Computed binding of a nanobody to a MarR family transcriptional regulator

The target was a DNA-binding transcriptional regulator of the MarR family from Negativicutes, and the sequence used may be only one domain of it: MNKHRQLVEKIIKFGNAYAHIYNKQMNYHADIDFSAAQIQVMEYVLENEDQNMSEIAKRLGITRSAFSKNVTKLMNKGLLEKFHCNNNQKQFFLKITPRGEMVYKEYSKFIFEKIFKEMFALIDQIPQQHEVTMAKMLDVFAEKIILFENEENKRT
The binder was a nanobody, numbered here sequentially along the chain, and the starting design was: QVQLQESGGGLVQAGGSLRLSCAASGRGSFARIMGWFRQAPGKEREFVATVDRWIGTLVYADFVKGRFTLSRDNAKNMVYLQMNSLKPEDTAVYYCGASRGSSSRGRNLSRFYWGQGTQVTVSS

In silico complex, binder last:
């Protein structure tokens, strides 16, 4: 009997639900459609303004090609800017625009009220030491899935 | 680009109180996460309390629960830390920190912007 079966099933159900919307262009209470993937890019740029595009893509755990496609879409929407560092014409840096900040702020308020508010209230009931263990479990799970996918791609 | 200025530190006896203030300017006026961290000599900087200024959630480190209260004045771009029932082990430099993204509360400090710090000394 696998005593962890219910929890694993809930994690998988969440993963399936998230996968349905990850690349889907949706309106999150702003006048612009964007995907969860594009929101993730904007979030990481906001947190890592001193890192070049390669460094940010690595932190997101996606290919440079996938990252670059999302950056291009966000630039076309006026939400991101790309620039060169002083003496390094091959390294590009990203900056969120004032419009991008406004859109991300409206998204954040909307998604908190619609999706995360109840979840955060439940997470706040978890002692910090156990929250750390839960986060590590999810990291390991994600890493194993990525490794499995990579091995399957090599065989095909 | 982000400028944070702390004030309100000082010397206080055990059991006493202090109120720390942090003013944000420049791009710090748009910071989403703001709050307080502390660092004793020879130790790593540790999370004390933060607020998500966009959605209003407050988070406190377990060791300060019940003794410290974080508050804010968004019109003035200020956050405050009311520190009561101070103990000698609370002695540290207290830093105001800010992040424009929804960074983890005290688990990923590499992308926070910092003030210069204010010394808090609690004598026994």
């Amino acid at each position: 009997m696998n005593k962890h079966r219910q929890l694993v099933e809930k994690i998988i159900k969440f993963g399936n639900a998230y996968a349905h919307i990850y690349n889907k262009q949706m309106n999150y209470h702003a006048d612009i459609d964007f995907s969860a993937a594009q929101i993730q890019v904007m979030e990481y740029v906001l947190e890592n303004e001193d890192q070049n595009m390669s460094e940010i893509a690595k932190r997101l755990g996606i290919t440079r090609s996938a990252f670059s496609k999302n950056v291009t879409k966000l630039m076309n929407k006026g939400l991101l800017e790309k620039f060169h560092c002083n003496n390094n014409q091959k390294q590009f840096f990203l900056k969120i625009t004032p419009r991008g900040e406004m859109v991300y702020k409206e998204y954040s308020k909307f998604i908190f009220e619609k999706i995360f508010k109840e979840m955060f209230a439940l997470i706040d009931q978890i002692p910090q030491q156990h929250e750390v263990t839960m986060a590590k479990m999810l990291d390991v799970f994600a890493e194993k899935i990525i490794l499995f996918e990579n091995e399957e791609n090599k065989r095909t | 680009q982000v400028q944070l200025q702390e004030s309100g530190g000082g010397l206080v006896q055990a059991g006493g109180s202090l109120r720390l203030s942090c003013a944000a300017s420049g791009r710090g006026s748009f910071a989403r996460i703001m709050g307080w961290f502390r660092q004793a000599p020879g130790k790593e900087r540790e999370f004390v309390a933060t607020v998500d200024r966009w959605i209003g959630t407050l988070v406190y480190a377990d060791f300060v629960k019940g003794r410290f209260t974080l508050s804010r004045d968004n019109a003035k771009n200020m956050v405050y830390l009311q520190m009561n029932s101070l103990k000698p082990e609370d002695t540290a430099v207290y830093y105001c920190g800010a992040s424009r993204g929804s960074s983890s509360r005290g688990r990923n400090l590499s992308r926070f912007y910092w003030g210069q710090g204010t010394q808090v000394t609690v004598s026994s």
All structures and binding outcomes described below came from a structure prediction model; none was measured in an assay.

The first mutant carried Phe30Met/Arg32Tyr/Gly101Arg, two swaps in CDR1 and one in CDR3. With these changes, recognition of the target was predicted to deteriorate greatly, and the starting design remained the current lead. In that design Arg32 hydrogen-bonded to the target's Ser108, Gly101 lay close to Leu46 and Glu47 with little real contact, and Phe30 had no lasting contact. The mutant could not be placed on the target reliably. A long arginine side chain in place of glycine may have been too bulky there, although the three swaps were not separated.

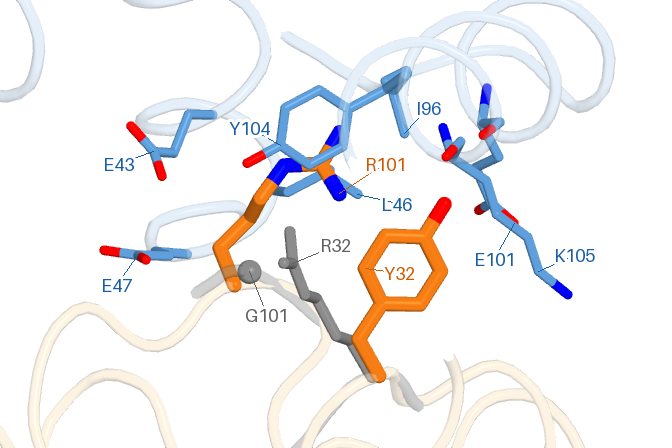
Close-up of Gly101Arg and Arg32Tyr laid onto the earlier design's pose, with the old side chains in gray, the new ones in orange and target residues including Leu46, Glu47 and Tyr104 in blue. In every panel, a dashed line is a polar contact in that particular model; only those that persist from model to model count as bonds in the text.

The next mutant combined Arg32Thr/Ser99Arg/Gly101Tyr/Ser102Lys. Given these swaps, it was expected to fall far short of the current lead, which was kept. Ser102 had hydrogen-bonded to the target's Glu43 through its side chain and to Glu47 through its backbone, while Arg32 had held Ser108. No dependable placement was predicted for the mutant, so the fate of these contacts is unknown. The loss of arginine's charge and reach at position 32 may have contributed.

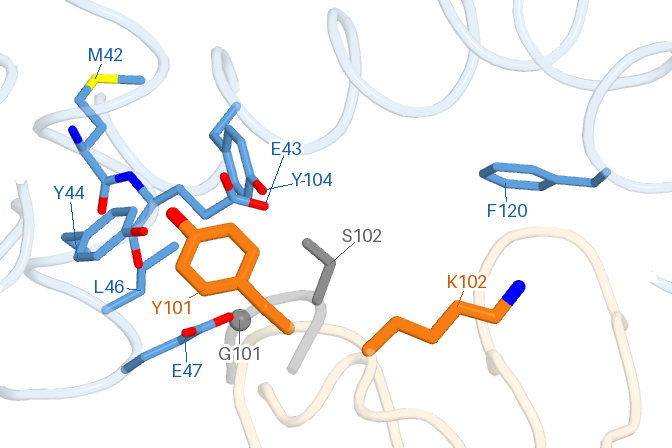
Close-up of Ser102Lys and Gly101Tyr laid onto the earlier design's pose, with target residues including Glu43, Glu47 and Tyr104.

Arg100Asn/Arg107Ser/Tyr113Phe changed three CDR3 positions. Incorporating them was predicted to reduce affinity severely, and the lead stayed as it was. Arg100 had lain against the target's Leu46 and formed salt bridges with Glu49 and Glu101. Arg107 had only grazed Val132, and Tyr113 had made no lasting contact. Asparagine is uncharged and cannot form those salt bridges, which probably mattered, but the model gave no trustworthy pose in which to check.

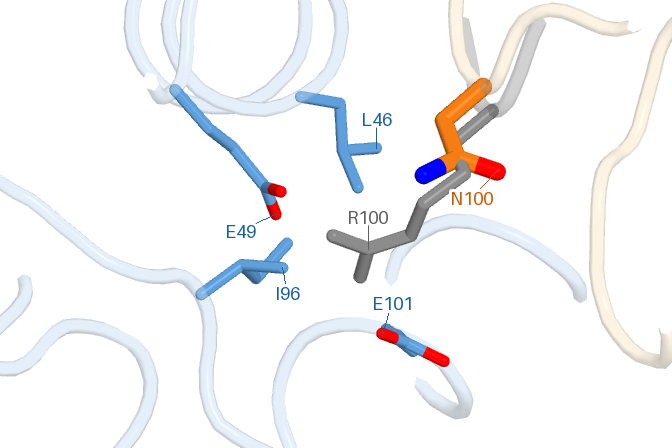
Close-up of Arg100Asn laid onto the earlier design's pose, with target residues Leu46, Glu49, Ile96 and Glu101.

Another mutant tested Phe30Gly/Arg100Lys/Tyr113Trp. With these swaps, recognition of the target was predicted to continue essentially unaltered, and the lead was not replaced. Positions 30 and 113 had no lasting contact before or after. Lys100 only touched Glu101 lightly, without the earlier salt bridges or the contact with Leu46. Thr57 also lost its packing on Phe112, and Arg111 its salt bridge with Asp50. Binder Arg105 gained a salt bridge with Glu131, which may have offset part of the loss.

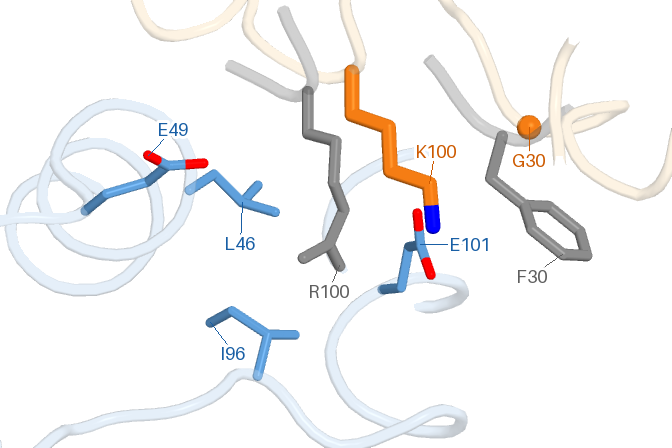
Close-up of Arg100Lys and Phe30Gly, with target residues Leu46, Glu49, Ile96 and Glu101.

Trp54Phe/Ser102Ala/Ser104Ala/Asn108Asp altered one CDR2 and three CDR3 positions. Given these swaps, the mutant was expected to surpass the starting design by a large margin, and it became the current lead. Phe54 still packed on the target's Tyr104 and Lys105 but no longer on Ser108. Ala102 lost the side-chain hydrogen bond to Glu43, yet its backbone bonded to both Glu43 and Glu47. Ala104 had no lasting contact. Asp108 formed a salt bridge with Arg59, as opposite charges allow. Elsewhere, Phe30 settled against Glu101, and Arg32 both hydrogen-bonded to and packed on Tyr104. The gain belongs to the group, not to any one swap.

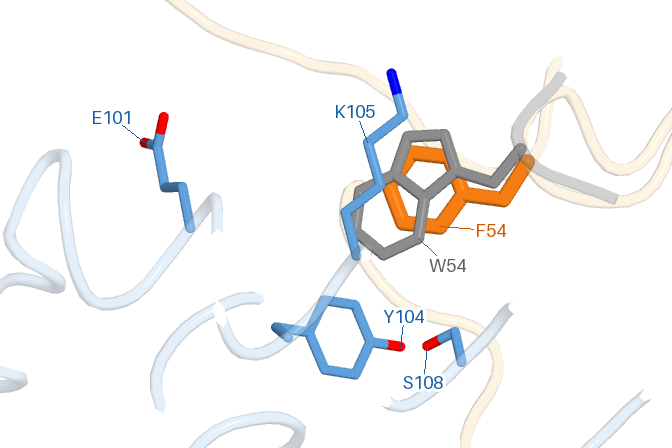
Close-up of Trp54Phe, with target residues Glu101, Tyr104, Lys105 and Ser108.

From this lead, a mutant was built with Ser29Ala/Arg105Gly/Leu109Gln/Arg111Tyr. Incorporating these swaps was predicted to reduce affinity sharply, so they were not carried forward. Only Arg111 had touched the target: its side chain hydrogen-bonded to the backbone of Glu47 and to Asn48, and formed a salt bridge with Asp50, despite the like charge of nearby Arg59. Tyrosine carries no positive charge to pair with Asp50, a likely handicap, but the mutant had no reliable pose.

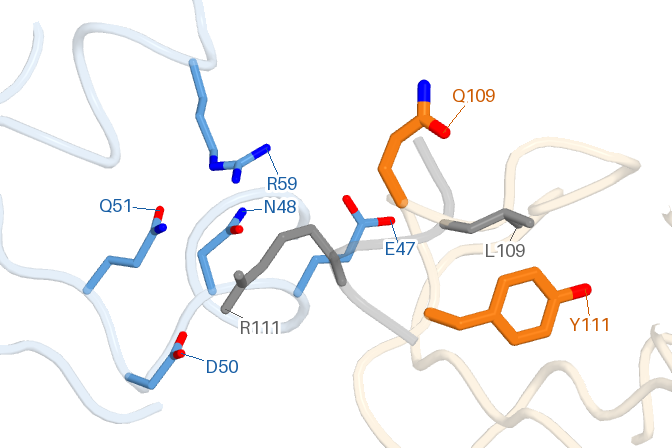
Close-up of Arg111Tyr and Leu109Gln laid onto the earlier design's pose, with target residues including Glu47, Asn48, Asp50 and Arg59.

Gly106Tyr/Arg107Tyr/Leu109Gln changed three CDR3 residues that had no lasting contact in the current lead. With them, recognition of the target was predicted to improve, and the mutant became the current lead. Tyr106 hydrogen-bonded to the target's Glu131, and Tyr107 packed on Val132 and Ala135. Gln109 remained without lasting contact, while the backbone of Tyr60, in the framework, bonded to Gln128. Tyrosine offers both an aromatic ring and a polar hydroxyl, which plausibly suited this mixed patch.

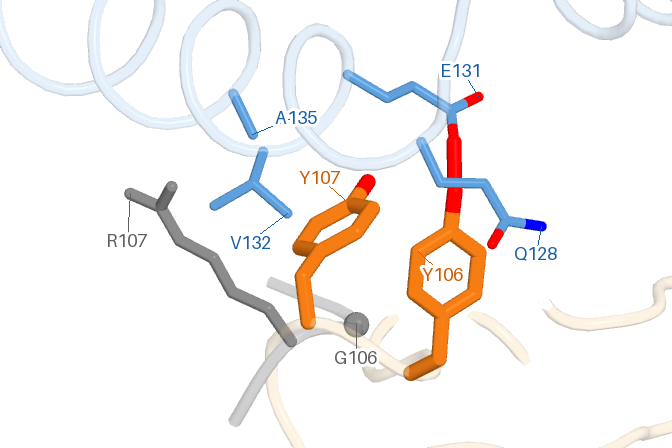
Close-up of Arg107Tyr and Gly106Tyr, with the old binder laid onto the new pose and target residues Gln128, Glu131, Val132 and Ala135.

Phe30Arg/Ile55Arg/Arg100Gly/Gly101Arg was then tried. Given these swaps, the mutant was expected to fall far short of the current lead, which was retained. Phe30 had packed on Glu101, Ile55 on Phe112, and Arg100 on Leu46 while forming salt bridges with Glu49 and Glu101. Gly101 had been only lightly in touch with Glu43, Glu47 and Tyr104. Glycine has no side chain with which to replace the contacts of Arg100, which may explain part of the loss; the predicted pose was too uncertain to say more.

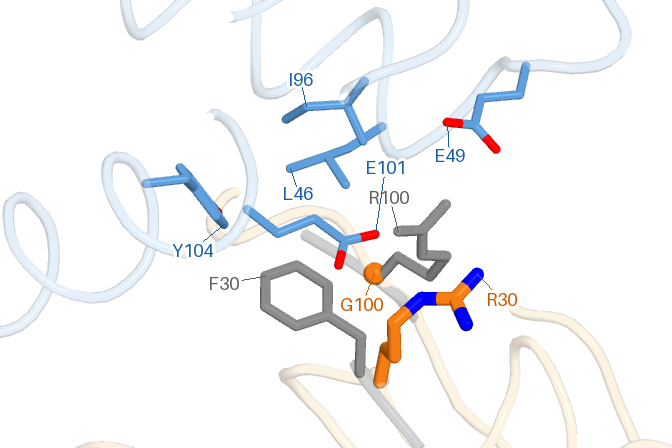
Close-up of Arg100Gly and Phe30Arg laid onto the earlier design's pose, with target residues including Leu46, Glu49, Glu101 and Tyr104.

The pair Phe54Trp/Ser103Tyr followed. Incorporating it was predicted to reduce affinity, and the lead was unchanged. Trp54 kept Tyr104 and Lys105 and added packing on Ser108. Ser103 had packed on Tyr44 and bonded to Glu47 through both backbone and side chain; Tyr103 instead hydrogen-bonded to Glu43 and packed on Glu43 and Tyr44. Arg32 lost its contacts with Tyr104, and Thr57 its packing on Phe112. The larger side chains may have displaced these neighbors, but the two swaps cannot be judged apart.

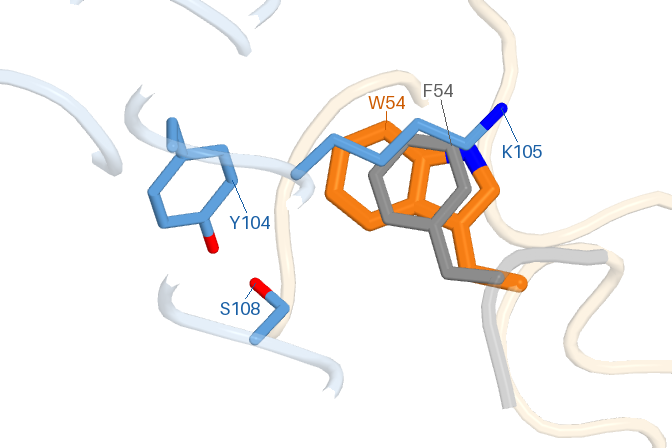
Close-up of Phe54Trp, with target residues Tyr104, Lys105 and Ser108.

Arg32Lys/Gly101Pro/Ser103Ala placed one swap in CDR1 and two in CDR3. With these changes, recognition of the target was predicted to deteriorate severely, and none was kept. Arg32 had hydrogen-bonded to Tyr104 and Ser108 and packed on Tyr104, and Ser103 had held Glu47. Alanine lacks the hydroxyl needed for the side-chain bond to Glu47, a probable cost. The model found no dependable pose, even though lysine preserved the positive charge at position 32.

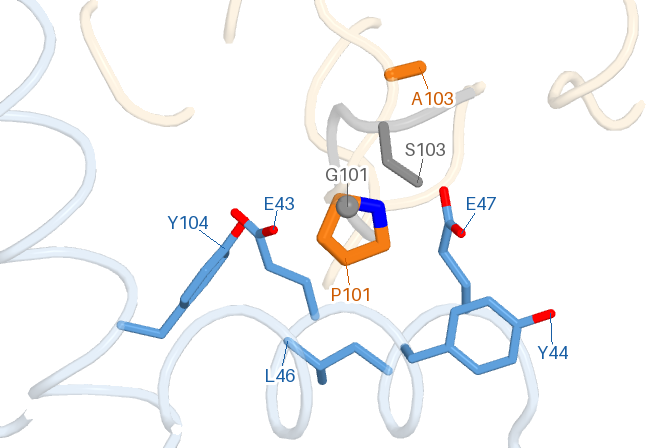
Close-up of Gly101Pro and Ser103Ala, with target residues Glu43, Tyr44, Leu46, Glu47 and Tyr104.

In Arg32Gly/Ser103Asn/Arg111Trp, three contacting residues were replaced together. Given these swaps, the mutant was expected to fall far short of the current lead, which stood. Arg32 had engaged Tyr104 and Ser108, Ser103 had engaged Tyr44 and Glu47, and Arg111 had reached Glu47, Asn48, Asp50 and Arg59. Two positive charges were removed from beside a partly acidic surface, which probably weakened the interface. No trustworthy pose remained to show how.

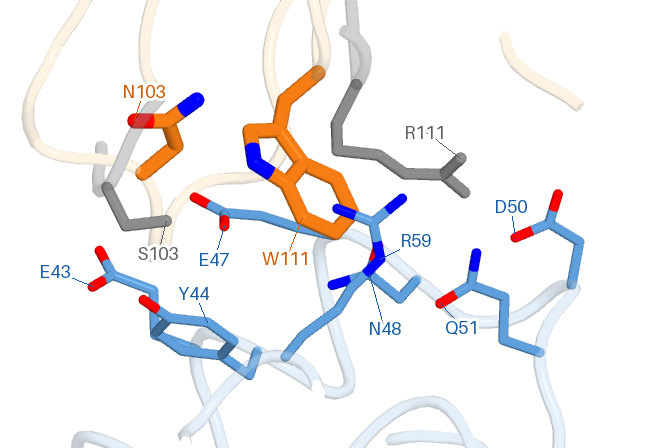
Close-up of Arg111Trp and Ser103Asn laid onto the earlier design's pose, with target residues including Tyr44, Glu47, Asn48 and Asp50.

Arg32Ala/Tyr107Glu/Arg111Lys also changed three contacting positions. Incorporating these swaps was predicted to reduce affinity greatly, and the lead was kept. Arg32 had made its contacts with Tyr104 and Ser108, Tyr107 had packed on Val132 and Ala135, and Arg111 had paired with Asp50 and bonded to Asn48. A charged glutamate is poorly suited to the apolar Val132 and Ala135, one possible reason. The mutant's placement was unreliable, so the effect of Arg111Lys remains unresolved.

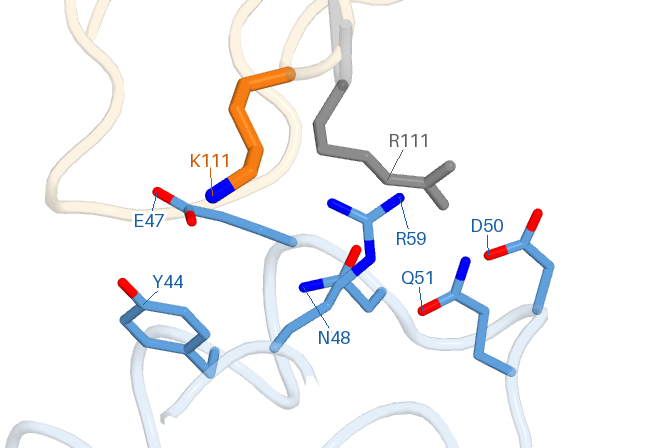
Close-up of Arg111Lys laid onto the earlier design's pose, with target residues including Glu47, Asn48, Asp50 and Arg59.

Phe54Leu/Arg100Asn/Tyr106Glu/Tyr107His was made next. With these swaps, recognition of the target was predicted to deteriorate markedly, and the lead did not change. They replaced the ring on Tyr104 and Lys105, the salt bridges from Arg100 to Glu49 and Glu101, the hydrogen bond from Tyr106 to Glu131, and the packing of Tyr107 on Val132 and Ala135. Glu106 would probably be repelled by the like-charged Glu131. With no reliable pose, the damage cannot be divided among the four.

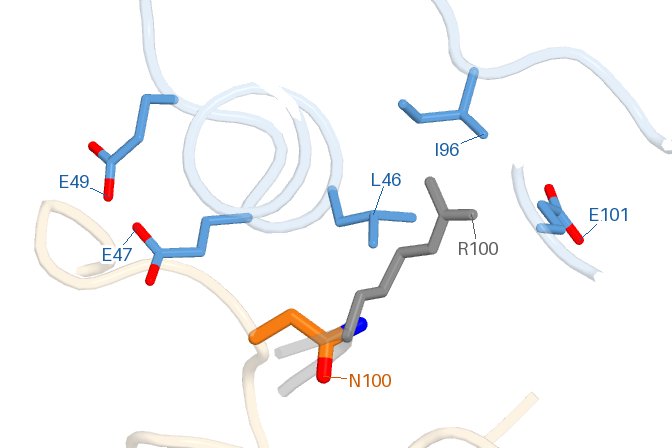
Close-up of Arg100Asn, with target residues Leu46, Glu47, Glu49, Ile96 and Glu101.

The mutant Arg27His/Ser99Lys/Gly101Asn/Tyr107Met spanned CDR1 and CDR3. Given these swaps, it was expected to fall far short of the current lead, which was retained. His27 lost the salt bridge with Glu49, along with the nearby like charge of Lys95. Lys99 had no lasting contact, and Met107 merely brushed Gln128. Asn101 gained hydrogen bonds to Glu47 and the backbone of Glu43, and packed on Glu43, Leu46, Glu47 and Tyr104. However, the backbone bonds of Ala102 to Glu43 and Glu47, and of Ser103 to Glu47, disappeared. The added bulk at position 101 may have shifted the loop.

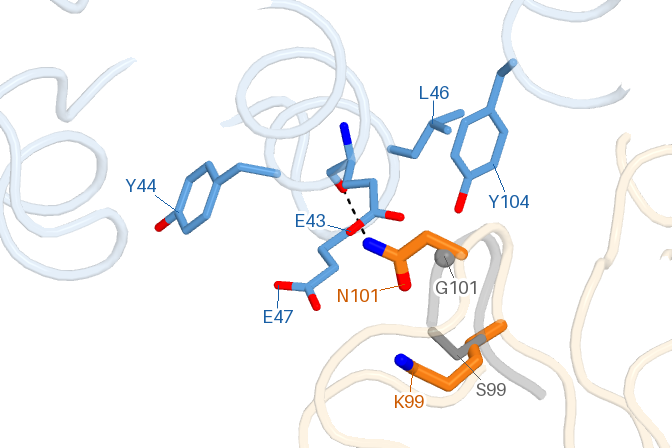
Close-up of Gly101Asn and Ser99Lys, with target residues Glu43, Tyr44, Leu46, Glu47 and Tyr104.

Ala31Ile/Arg105Gly changed two residues without lasting target contact. Incorporating the pair was predicted to boost affinity, and the mutant became the current lead. Neither new residue touched the target steadily. Elsewhere, Asp62 hydrogen-bonded to Gln128, the backbone of Ala104 bonded to Glu47, and Tyr107 added a hydrogen bond to Glu131. The contacts do not show how the swaps produced these gains, nor which swap mattered.

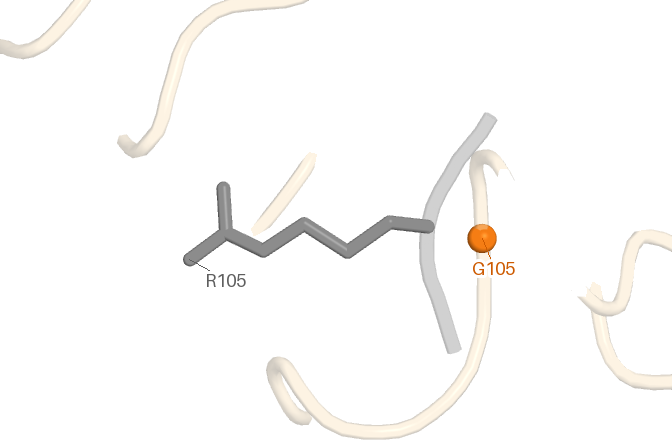
Close-up of Arg105Gly, with no target residue close enough to be drawn.

Gly101Lys/Ala104Asn was then introduced into CDR3. With this pair, recognition of the target was predicted to deteriorate strongly, and the lead remained. Lys101 packed on Glu47, but Asn104 lost the backbone bond to that residue. Arg32 no longer packed on Tyr104, and Asp62 lost its backbone bond to Gln128. Tyr106 gained packing on Gln128, and the side chain of Arg111 a bond to the backbone of Glu47. These mixed changes do not fully explain so large a decline.

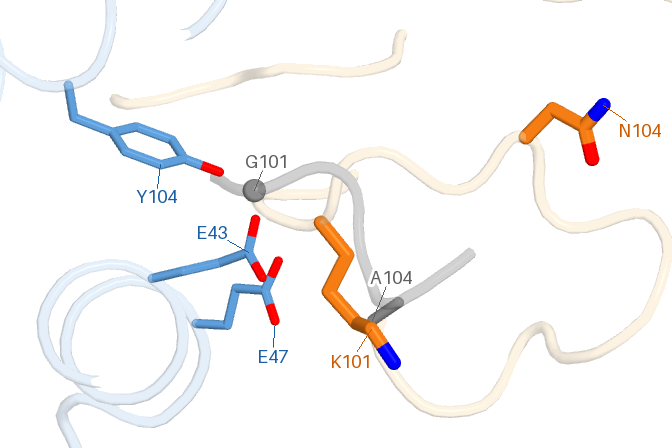
Close-up of Gly101Lys and Ala104Asn, with target residues Glu43, Glu47 and Tyr104.

Ser29Ala/Ile55Val made two small reductions in side-chain size. Given these swaps, the mutant was expected to equal the current lead in binding the target, and it did not replace it. Position 29 had no lasting contact before or after. Val55 still packed on Phe112, presumably because it remained apolar. Asp108 regained a salt bridge with Arg59, and Arg27 was no longer close to the like-charged Lys95, without a clear predicted benefit.

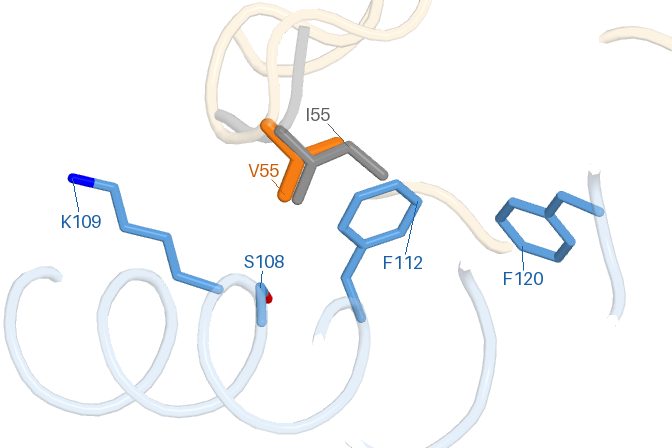
Close-up of Ile55Val, with target residues Ser108, Lys109, Phe112 and Phe120.

The best design overall was therefore the mutant that introduced Ala31Ile/Arg105Gly. It also carried Trp54Phe, Ser102Ala, Ser104Ala, Gly106Tyr, Arg107Tyr, Asn108Asp and Leu109Gln, and was predicted to bind far better than the starting design. Its sequence was: QVQLQESGGGLVQAGGSLRLSCAASGRGSFIRIMGWFRQAPGKEREFVATVDRFIGTLVYADFVKGRFTLSRDNAKNMVYLQMNSLKPEDTAVYYCGASRGASAGYYDQSRFYWGQGTQVTVSS

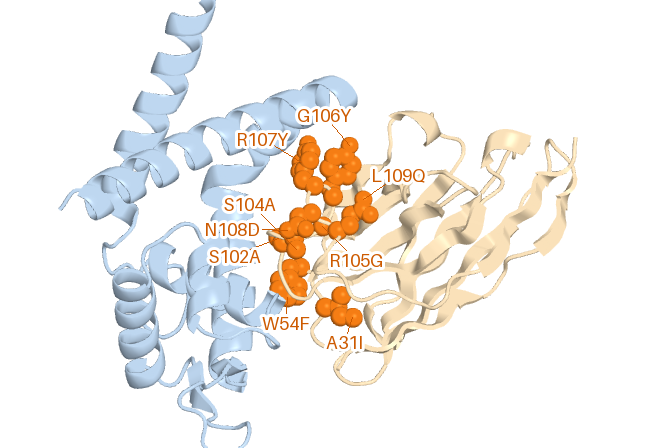
The whole final complex, with the target in pale blue, the binder in pale orange and the side chains that differ from the starting design as orange spheres.

Taken together, the predictions favored a binder that met the target's acidic residues with positive charge and its apolar patches with aromatic or aliphatic side chains. Arg27, Arg100 and Arg111 paired with Glu49, Glu101 and Asp50. At position 100, asparagine and glycine appeared only in failed groups, whereas lysine was tolerated in one early group. Arg32 served Tyr104 and Ser108, and every group that replaced it did much worse, though never in isolation. Phenylalanine at position 54 suited Tyr104 and Lys105, an apolar residue at position 55 suited Phe112, and tyrosines at 106 and 107 suited the patch from Glu131 to Ala135. Ser103 and the backbone around it held Glu43 and Glu47. The predictions advised against filling position 101, since all groups replacing its glycine fared far worse, and against placing acidic side chains at 106 or 107. Because most swaps were tested together, these preferences remain provisional.